Side-chain swaps in an antibody Fv against an Acinetobacter winged helix-turn-helix protein

The target is a winged helix-turn-helix domain-containing protein from Acinetobacter: MNKENIHIFDRMMQALMIVRSNKMVITSDLVGAFGMSRRTAQRYMLQLEQLGYVRSLPSEFGYEKRYFLSEKSKQLFGGAA

The starting Fv, with heavy and light chains each numbered sequentially, is: VH: EVQLVESGGGLIQPGGSLRLSCVVSGFTPRFYQESWIRQAPGKGLEWVSVIVFFGSAYYADSVKGRFTISRDSSQNTLYLQMNSLRAEDTAVYYCARNDGDFNAWGQGTLVTVSS VL: DIQMTQSPSPLSASVGDRVTITCQASQDIDDDLNWYQQKPGKAPKLLIHDTSTLQAGVPSRFSGSGSGTDFTFTISSLQPEDIATYYCQQRNIDDRTFGGGTKVEIK

Structure prediction before any mutation:
């Protein structure tokens, strides 16, 4: 098994937990939590969005794209408040 | 503005143990990771350990099994427990905090491992 | 641990010269690379993060480029205050290894 793939999966799961715990997450939050580059953090969030676990709002001038739990994730976590 | 202050360095014999502390004050970002980096006299920087925001810890191969990083968030203090110390562990030890935009370092504390 | 090979070390140049320092990673690290400056007796200072993004207050003569395994740090016109040792650091994976450093001196 590829050690790098296991670590990527762990970081993506932790990223999803950040979104769950914080309502709204921007790319810089992942950078701060894990020390990855912004490009890597953006890639992880886009992948989570592509898989349907998060949804996003478009970026505005001077602001990062905002990510939220999808309905799929809310059902997975039992619609936690 | 973030300030980091290391302490706990000193002279220790090979095989001994030492605990370094790093007190962090000032601004606390929403998310961050904290690291120990060392520099032997006249040598380059060597990464020692990192603790990420959720508490997972990672170590350089040269210290794995001997050193433990930990954090007391209630005291804003980072620790490095160093066991089974060797002469090659002699270095200035820096703590650092990174939040993606800022990378703040302490002044360093000297650990000397010598008979 | 990911190995970071940094060259040259050391480097001597004249004021006004273009200085180029390279870093090679033992595996693909995408753009997860930082550049630091360290002056004698001081803690290192972050100059560039994410390969090419300058920290606030860093002069524009400093730049970085690359991706994957090969990275370049450039000082477009070396100044006397740029005498320091420069380090790359990767952070793509859970380790955070540094290159060996490049001591830059003025001829």
């Amino acid at each position: 098994m590829n050690k790098e793939n296991i670590h990527i999966f762990d970081r993506m799961m932790q990223a999803l937990m950040i979104v769950r715990s914080n309502k709204m997450v921007i790319t810089s939050d992942l950078v701060g939590a894990f020390g990855m580059s912004r490009r890597t953090a953006q890639r992880y969030m886009l992948q989570l969005e592509q898989l349907g676990y998060v949804r996003s709002l478009p970026s505005e001038f001077g602001y990062e794209k905002r990510y939220f739990l999808s309905e799929k994730s809310k059902q997975l976590f039992g619609g936690a408040a | 503005e973030v300030q980091l202050v290391e302490s706990g360095g000193g002279l220790i014999q090979p095989g001994g143990s030492l605990r370094l502390s790093c007190v962090v004050s000032g601004f606390t970002p929403r998310f961050y990771q904290e690291s120990w980096i060392r520099q032997a006299p006249g040598k380059g920087l060597e990464w020692v350990s990192v603790i990420v925001f959720f508490g997972s810890a990672y170590y350089a191969d040269s210290v794995k099994g001997r050193f433990t990083i930990s954090r007391d968030s209630s005291q804003n203090t980072l620790y490095l427990q160093m066991n089974s110390l060797r002469a090659e562990d002699t270095a200035v030890y820096y703590c650092a905090r990174n939040d993606g935009d800022f990378n703040a370092w302490g002044q360093g504390t000297l650990v000397t491992v010598s008979s | 641990d990911i190995q970071m090979t940094q060259s040259p070390s050391p480097l001597s140049a004249s004021v006004g010269d273009r200085v180029t320092i390279t870093c090679q990673a033992s595996q693909d690290i995408d753009d997860d690379l930082n550049w630091y400056q360290q002056k004698p007796g001081k803690a290192p200072k972050l100059l560039i993060h994410d390969t090419s993004t300058l920290q606030a207050g860093v002069p524009s003569r400093f730049s970085g480029s690359g991706s994957g395994t090969d990275f370049t740090f450039t000082i477009s016109s070396l100044q006397p205050e740029d005498i320091a040792t420069y380090y790359c650091q990767q952070r793509n994976i859970d380790d955070r290894t540094f290159g060996g450093g490049t001591k830059v001196e003025i001829k």

All structures and changes in binding described here are computed, not measured.

The first mutant pairs heavy D99S in CDR-H3 with light D94R in CDR-L3. Binding is expected to stay about level with the starting design, which remains the baseline. Heavy 99 only grazes target G32 as either residue. The light-chain arginine keeps the aspartate's hydrogen bond to target H7 and also rests against it, while heavy R30 and F54 lose some contacts.

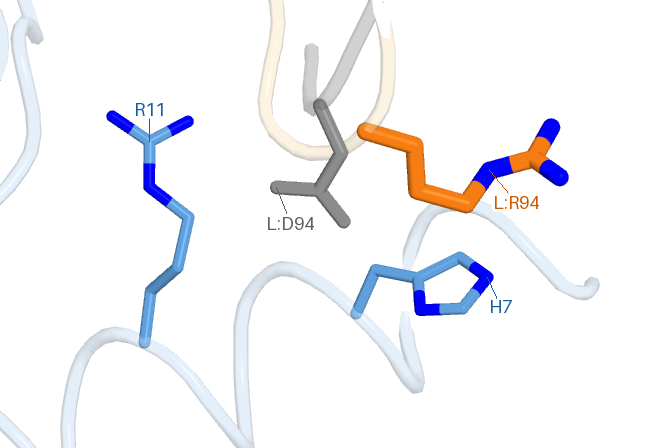
Light D94R near target H7 and R11, with the old side chain gray, the new one orange and target residues blue. In every panel, a dashed line is a polar contact in that particular model; only those that persist from model to model count as bonds in the text.

Heavy Y58H in CDR-H2 comes with light N92L in CDR-L3. The pair is predicted to harm binding and is dropped. Originally, the tyrosine brushes target D10 and the asparagine's backbone hydrogen-bonds to target R11. The mutant cannot be placed reliably on the target, so contacts cannot explain the loss, and neither swap can be singled out.

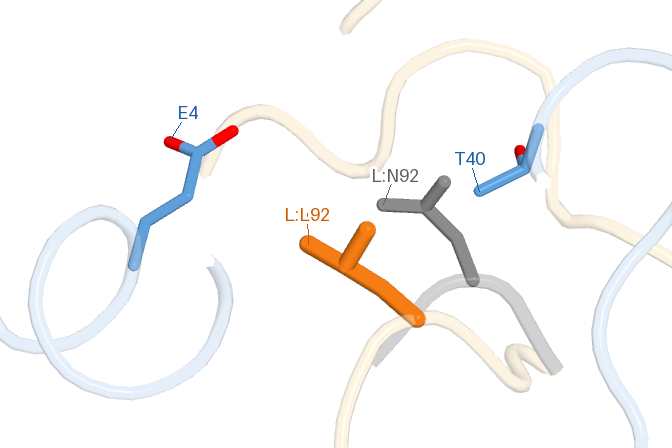
Light N92L with target E4 and T40.

Heavy R30K in CDR-H1 and light D32N in CDR-L1 together likely favor complex formation by a wide margin, and become the baseline. Lysine keeps the salt bridge to target D29 but gives up arginine's hydrogen bond to the target M24 backbone. Asparagine preserves the hydrogen bonds to target S37 and T40, and light I93 gains contact with target I8. A neutral amide may be cheaper to bury than a carboxylate, although the credit belongs to the pair.

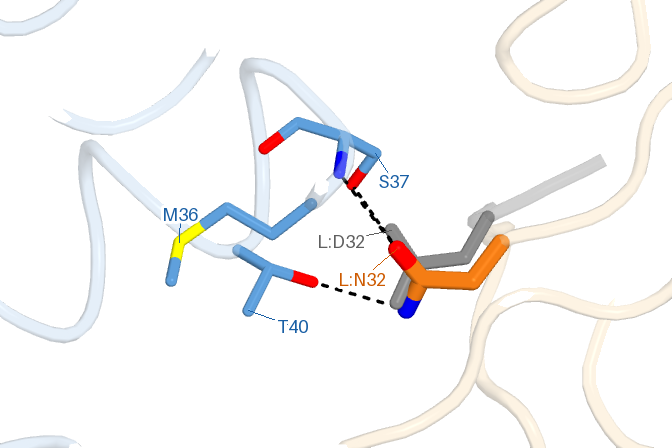
Light D32N beside target M36, S37 and T40.

Swap in light T51A, in CDR-L2, and the modelled Fv binds much like the baseline, which stands. Neither threonine nor alanine makes lasting contact with the target, so trimming this side chain plausibly costs little.

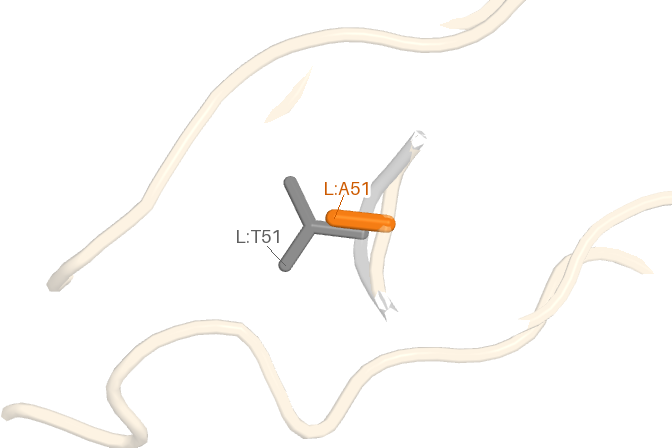
Light T51A, with no target residue close enough to draw.

With heavy D99V, predicted binding is diminished, and the aspartate stays. Valine, like aspartate, only skims target G32, but elsewhere heavy K30 trades its salt bridge to target D29 for a hydrogen bond to target N22, and heavy Q33 loses contact with target G35. Since serine was tolerated in the first mutant, the trouble may be valine's branched, nonpolar shape more than the missing charge.

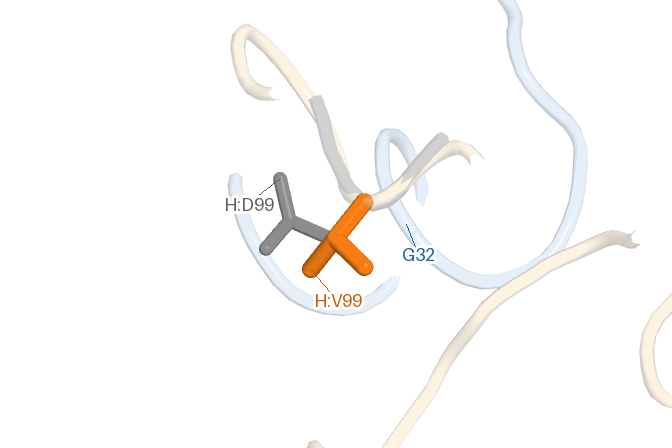
Heavy D99V next to target G32.

Engagement of the target by the light N32I mutant is predicted to wane sharply, so asparagine is kept. Isoleucine lies against target S37 but cannot supply the side-chain hydrogen bonds that asparagine makes with target S37 and T40. Light D30 also loses its salt bridge to target R39. New contacts elsewhere, including a salt bridge from heavy D101 to target R38, apparently cannot compensate for covering a polar site with hydrocarbon.

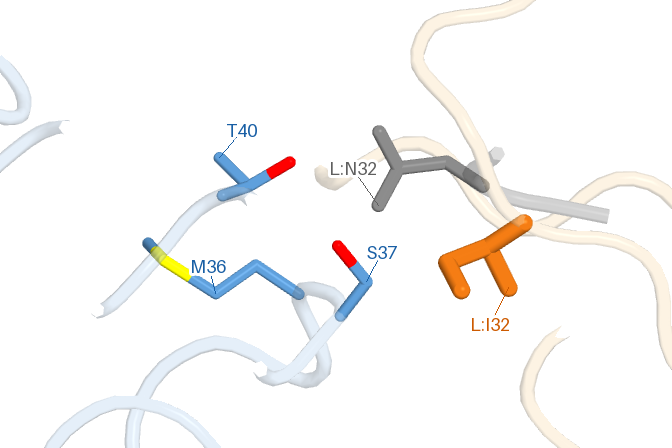
Light N32I beside target M36, S37 and T40.

Light D31S, also in CDR-L1, is expected to decrease binding and is set aside. Serine still hydrogen-bonds to target S37 but loses the aspartate's contact with target R39. The arginine-rich helix there probably prefers an acidic neighbor.

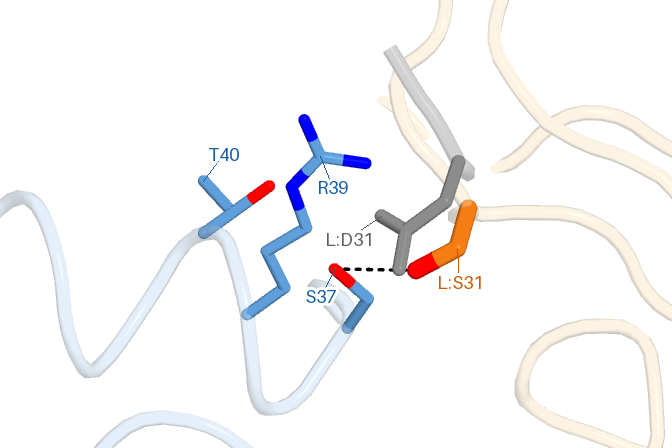
Light D31S with target S37, R39 and T40.

For predicted binding, light D94Y is inconsequential, and the baseline holds. Aspartate hydrogen-bonds to target H7 and, in this baseline, forms a salt bridge with target R11. Tyrosine exchanges these for ring contact with H7, while heavy S56 gains a hydrogen bond to target Q14. The gains and losses seem to balance.

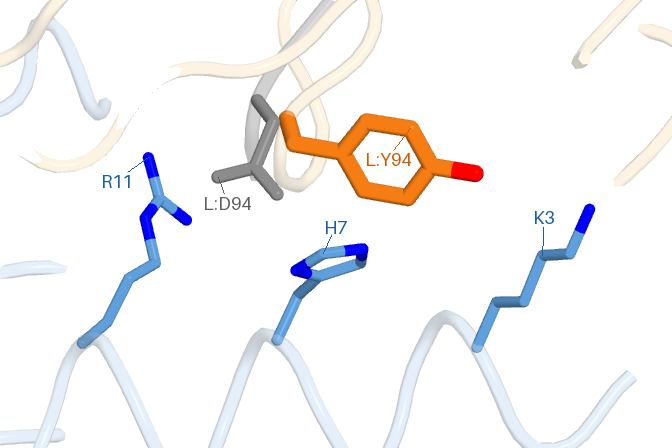
Light D94Y near target K3, H7 and R11.

Heavy V52L in CDR-H2 likely favors complex formation and joins the baseline. Both side chains sit against target F34, so the contacts alone do not explain the gain; the longer leucine may fill the space beside the ring more snugly. Heavy Q33 loses its backbone-to-backbone hydrogen bond with target G32, as it also does in level and weaker mutants, making that bond a poor guide to outcome.

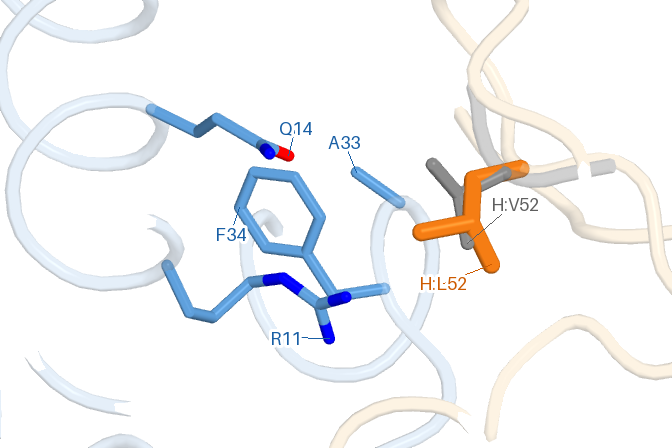
Heavy V52L with target R11, Q14, A33 and F34.

Put in heavy L52M and the Fv is predicted to bind about as well as the baseline, so leucine remains. Methionine meets target F34 just as leucine does, suggesting that either nonpolar side chain of this size will serve.

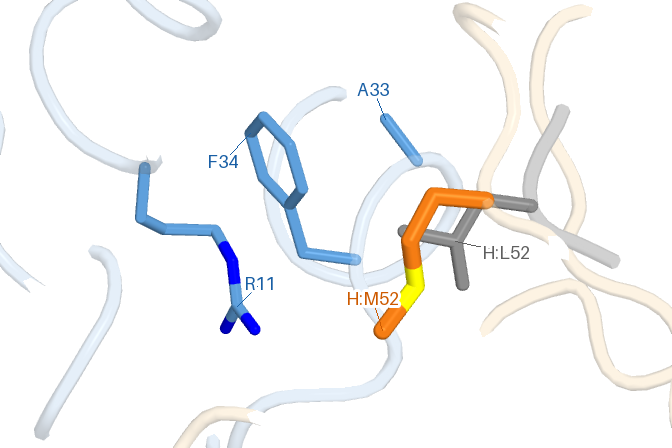
Heavy L52M with target R11, A33 and F34.

The next mutant combines heavy Q33N in CDR-H1 with light I93S in CDR-L3. Its computed binding is diminished, and both swaps are discarded. The shorter asparagine still hydrogen-bonds to the target G32 backbone but no longer reaches target F34 and G35. Serine loses isoleucine's fit against target E4, H7 and I8 and only brushes target R11. Light R91 also loses its hydrogen bond to target G35. Either shortening could be responsible.

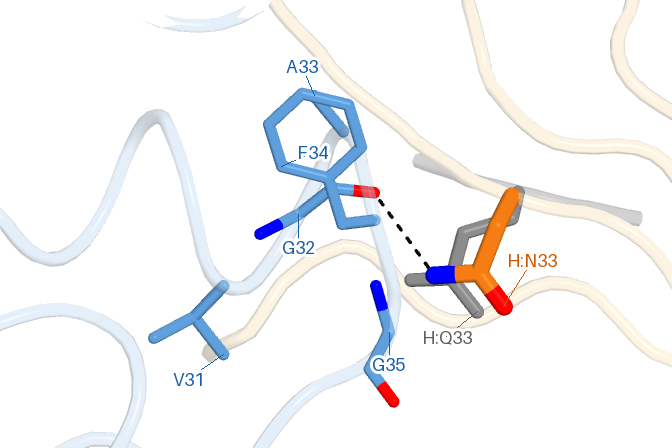
Heavy Q33N along target V31 to G35.

With heavy F53Y in CDR-H2, modelled engagement persists essentially unchanged, and phenylalanine is retained. Both residues lie against target A33 and share a backbone hydrogen bond with it. The added hydroxyl finds no target partner.

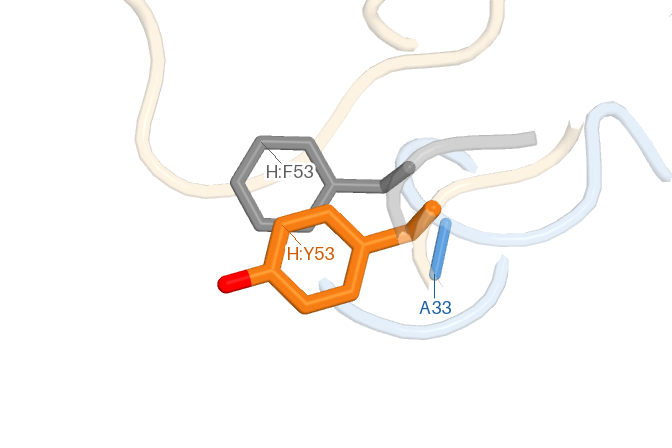
Heavy F53Y beside target A33.

Heavy L54 replaces phenylalanine next, and this F54L swap in CDR-H2 is expected to increase binding. It is carried forward. In the baseline the phenylalanine contacts target I18, whereas leucine nestles against both target Q14 and I18. Heavy F31 also gains contact with target N22, and heavy L52 with target R11. A smaller, more pliable side chain may let the loops settle closer to this helix.

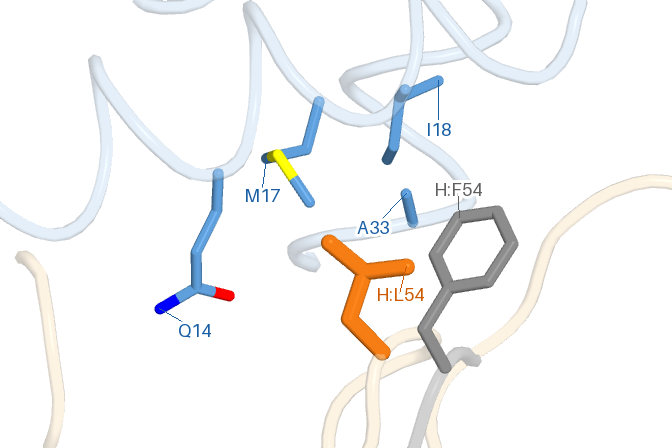
Heavy F54L with target Q14, M17, I18 and A33.

Heavy E34D in CDR-H1 together with light N92K has no clear effect on predicted binding, and neither is adopted. Heavy 34 has no persistent target contact with either acid. Lysine turns asparagine's glancing contact with target E4 into a salt bridge, and heavy Y58 gains a hydrogen bond to target D10, without evident benefit.

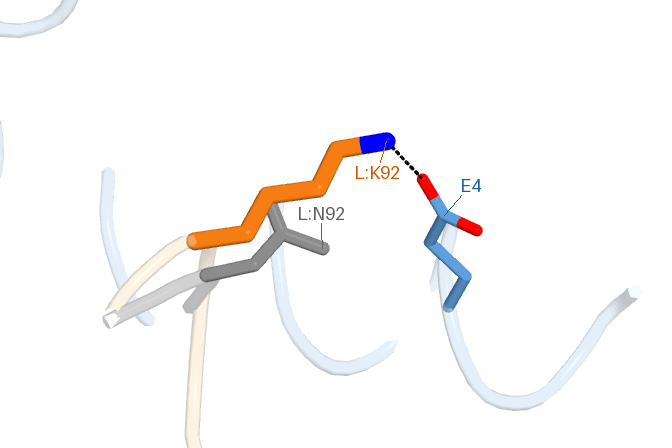
Light N92K near target E4.

Heavy G100A in CDR-H3, again with light N92K, likely leaves complex formation unaffected, so the baseline stands. Glycine only skirts target V31 and G32, while alanine's methyl group meets target S28 and V31. The lysine again pairs with target E4. There seems to be room for the methyl but no clear reward.

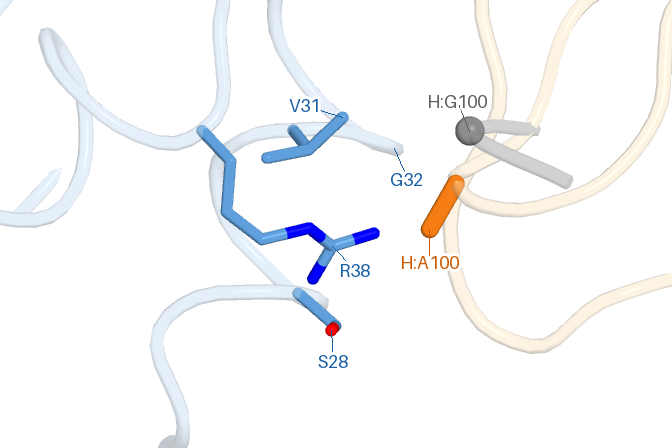
Heavy G100A with target S28, V31, G32 and R38.

Swap in heavy F53Q and predicted binding matches the baseline, which is kept. Glutamine preserves the contact and backbone hydrogen bond with target A33 and also reaches target I18. With phenylalanine, tyrosine and glutamine all comparable, this position probably contributes more through its backbone than through a ring.

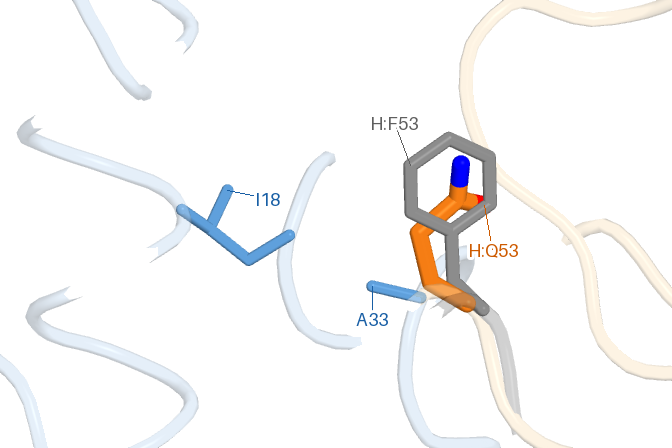
Heavy F53Q beside target I18 and A33.

With light N92K alone, computed binding is preserved, and the swap is not adopted. The salt bridge to target E4 again replaces a faint contact. Such a pairing may gain little over the interactions both charges already have with water.

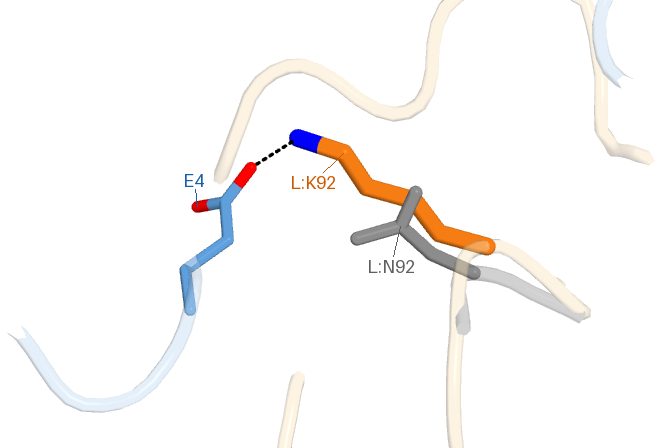
Light N92K, as a single swap, near target E4.

Engagement by the mutant carrying heavy L52Y and light N32Y is predicted to fall steeply, and both swaps are dropped. The heavy-chain tyrosine keeps contact with target F34 but loses target R11. The light-chain tyrosine hydrogen-bonds to target T40 but no longer to target S37. Nearby, light D30 loses its salt bridge to target R43, and light D50 its hydrogen bond to the target R38 backbone. Crowding at light 32 is plausible, though the swaps are not separated here.

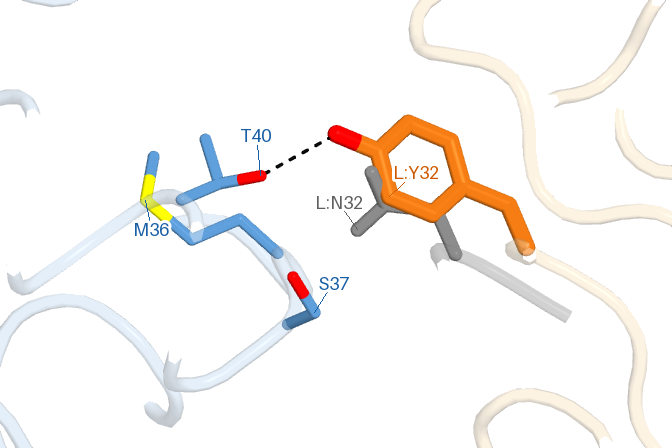
Light N32Y beside target M36, S37 and T40.

The best design carries heavy R30K, V52L and F54L with light D32N, and is predicted to bind far better than the start: VH: EVQLVESGGGLIQPGGSLRLSCVVSGFTPKFYQESWIRQAPGKGLEWVSVILFLGSAYYADSVKGRFTISRDSSQNTLYLQMNSLRAEDTAVYYCARNDGDFNAWGQGTLVTVSS VL: DIQMTQSPSPLSASVGDRVTITCQASQDIDDNLNWYQQKPGKAPKLLIHDTSTLQAGVPSRFSGSGSGTDFTFTISSLQPEDIATYYCQQRNIDDRTFGGGTKVEIK

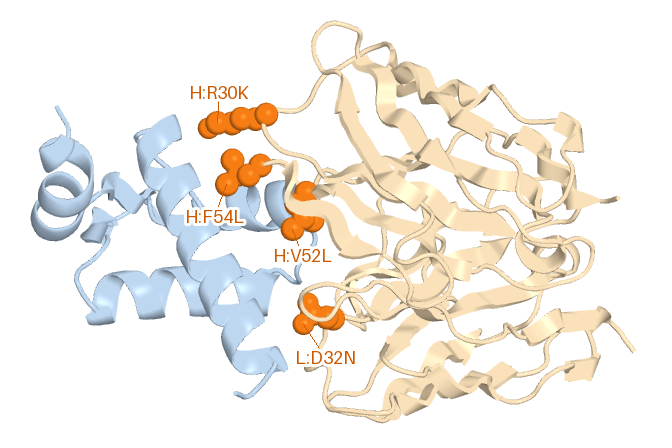
The final complex, with the target pale blue, the Fv pale orange and side chains that differ from the start as orange spheres.

The predictions favor a compact hydrogen-bonding side chain, asparagine, at light 32 facing target S37 and T40. Beside it, they favor keeping the aspartates at light 30 and 31 toward target R39 and R43. On the heavy chain, they favor medium-sized nonpolar residues: leucine or methionine at 52 against target F34, and leucine at 54 against target Q14 and I18. The modelled interface also rests on heavy K30 pairing with target D29, heavy F31 covering target I18 and A33, heavy Q33 reaching the target stretch from G32 to G35, and light I93 lying along target E4, H7 and I8.

The predictions argue against isoleucine at light 32, serine at light 31 and valine at heavy 99. They also disfavor, as pairs, tyrosines at heavy 52 and light 32, shorter side chains at heavy 33 and light 93, and heavy Y58H with light N92L. Heavy 53 and light 51 and 94 appear tolerant, and an extra salt bridge to target E4 brings no predicted gain.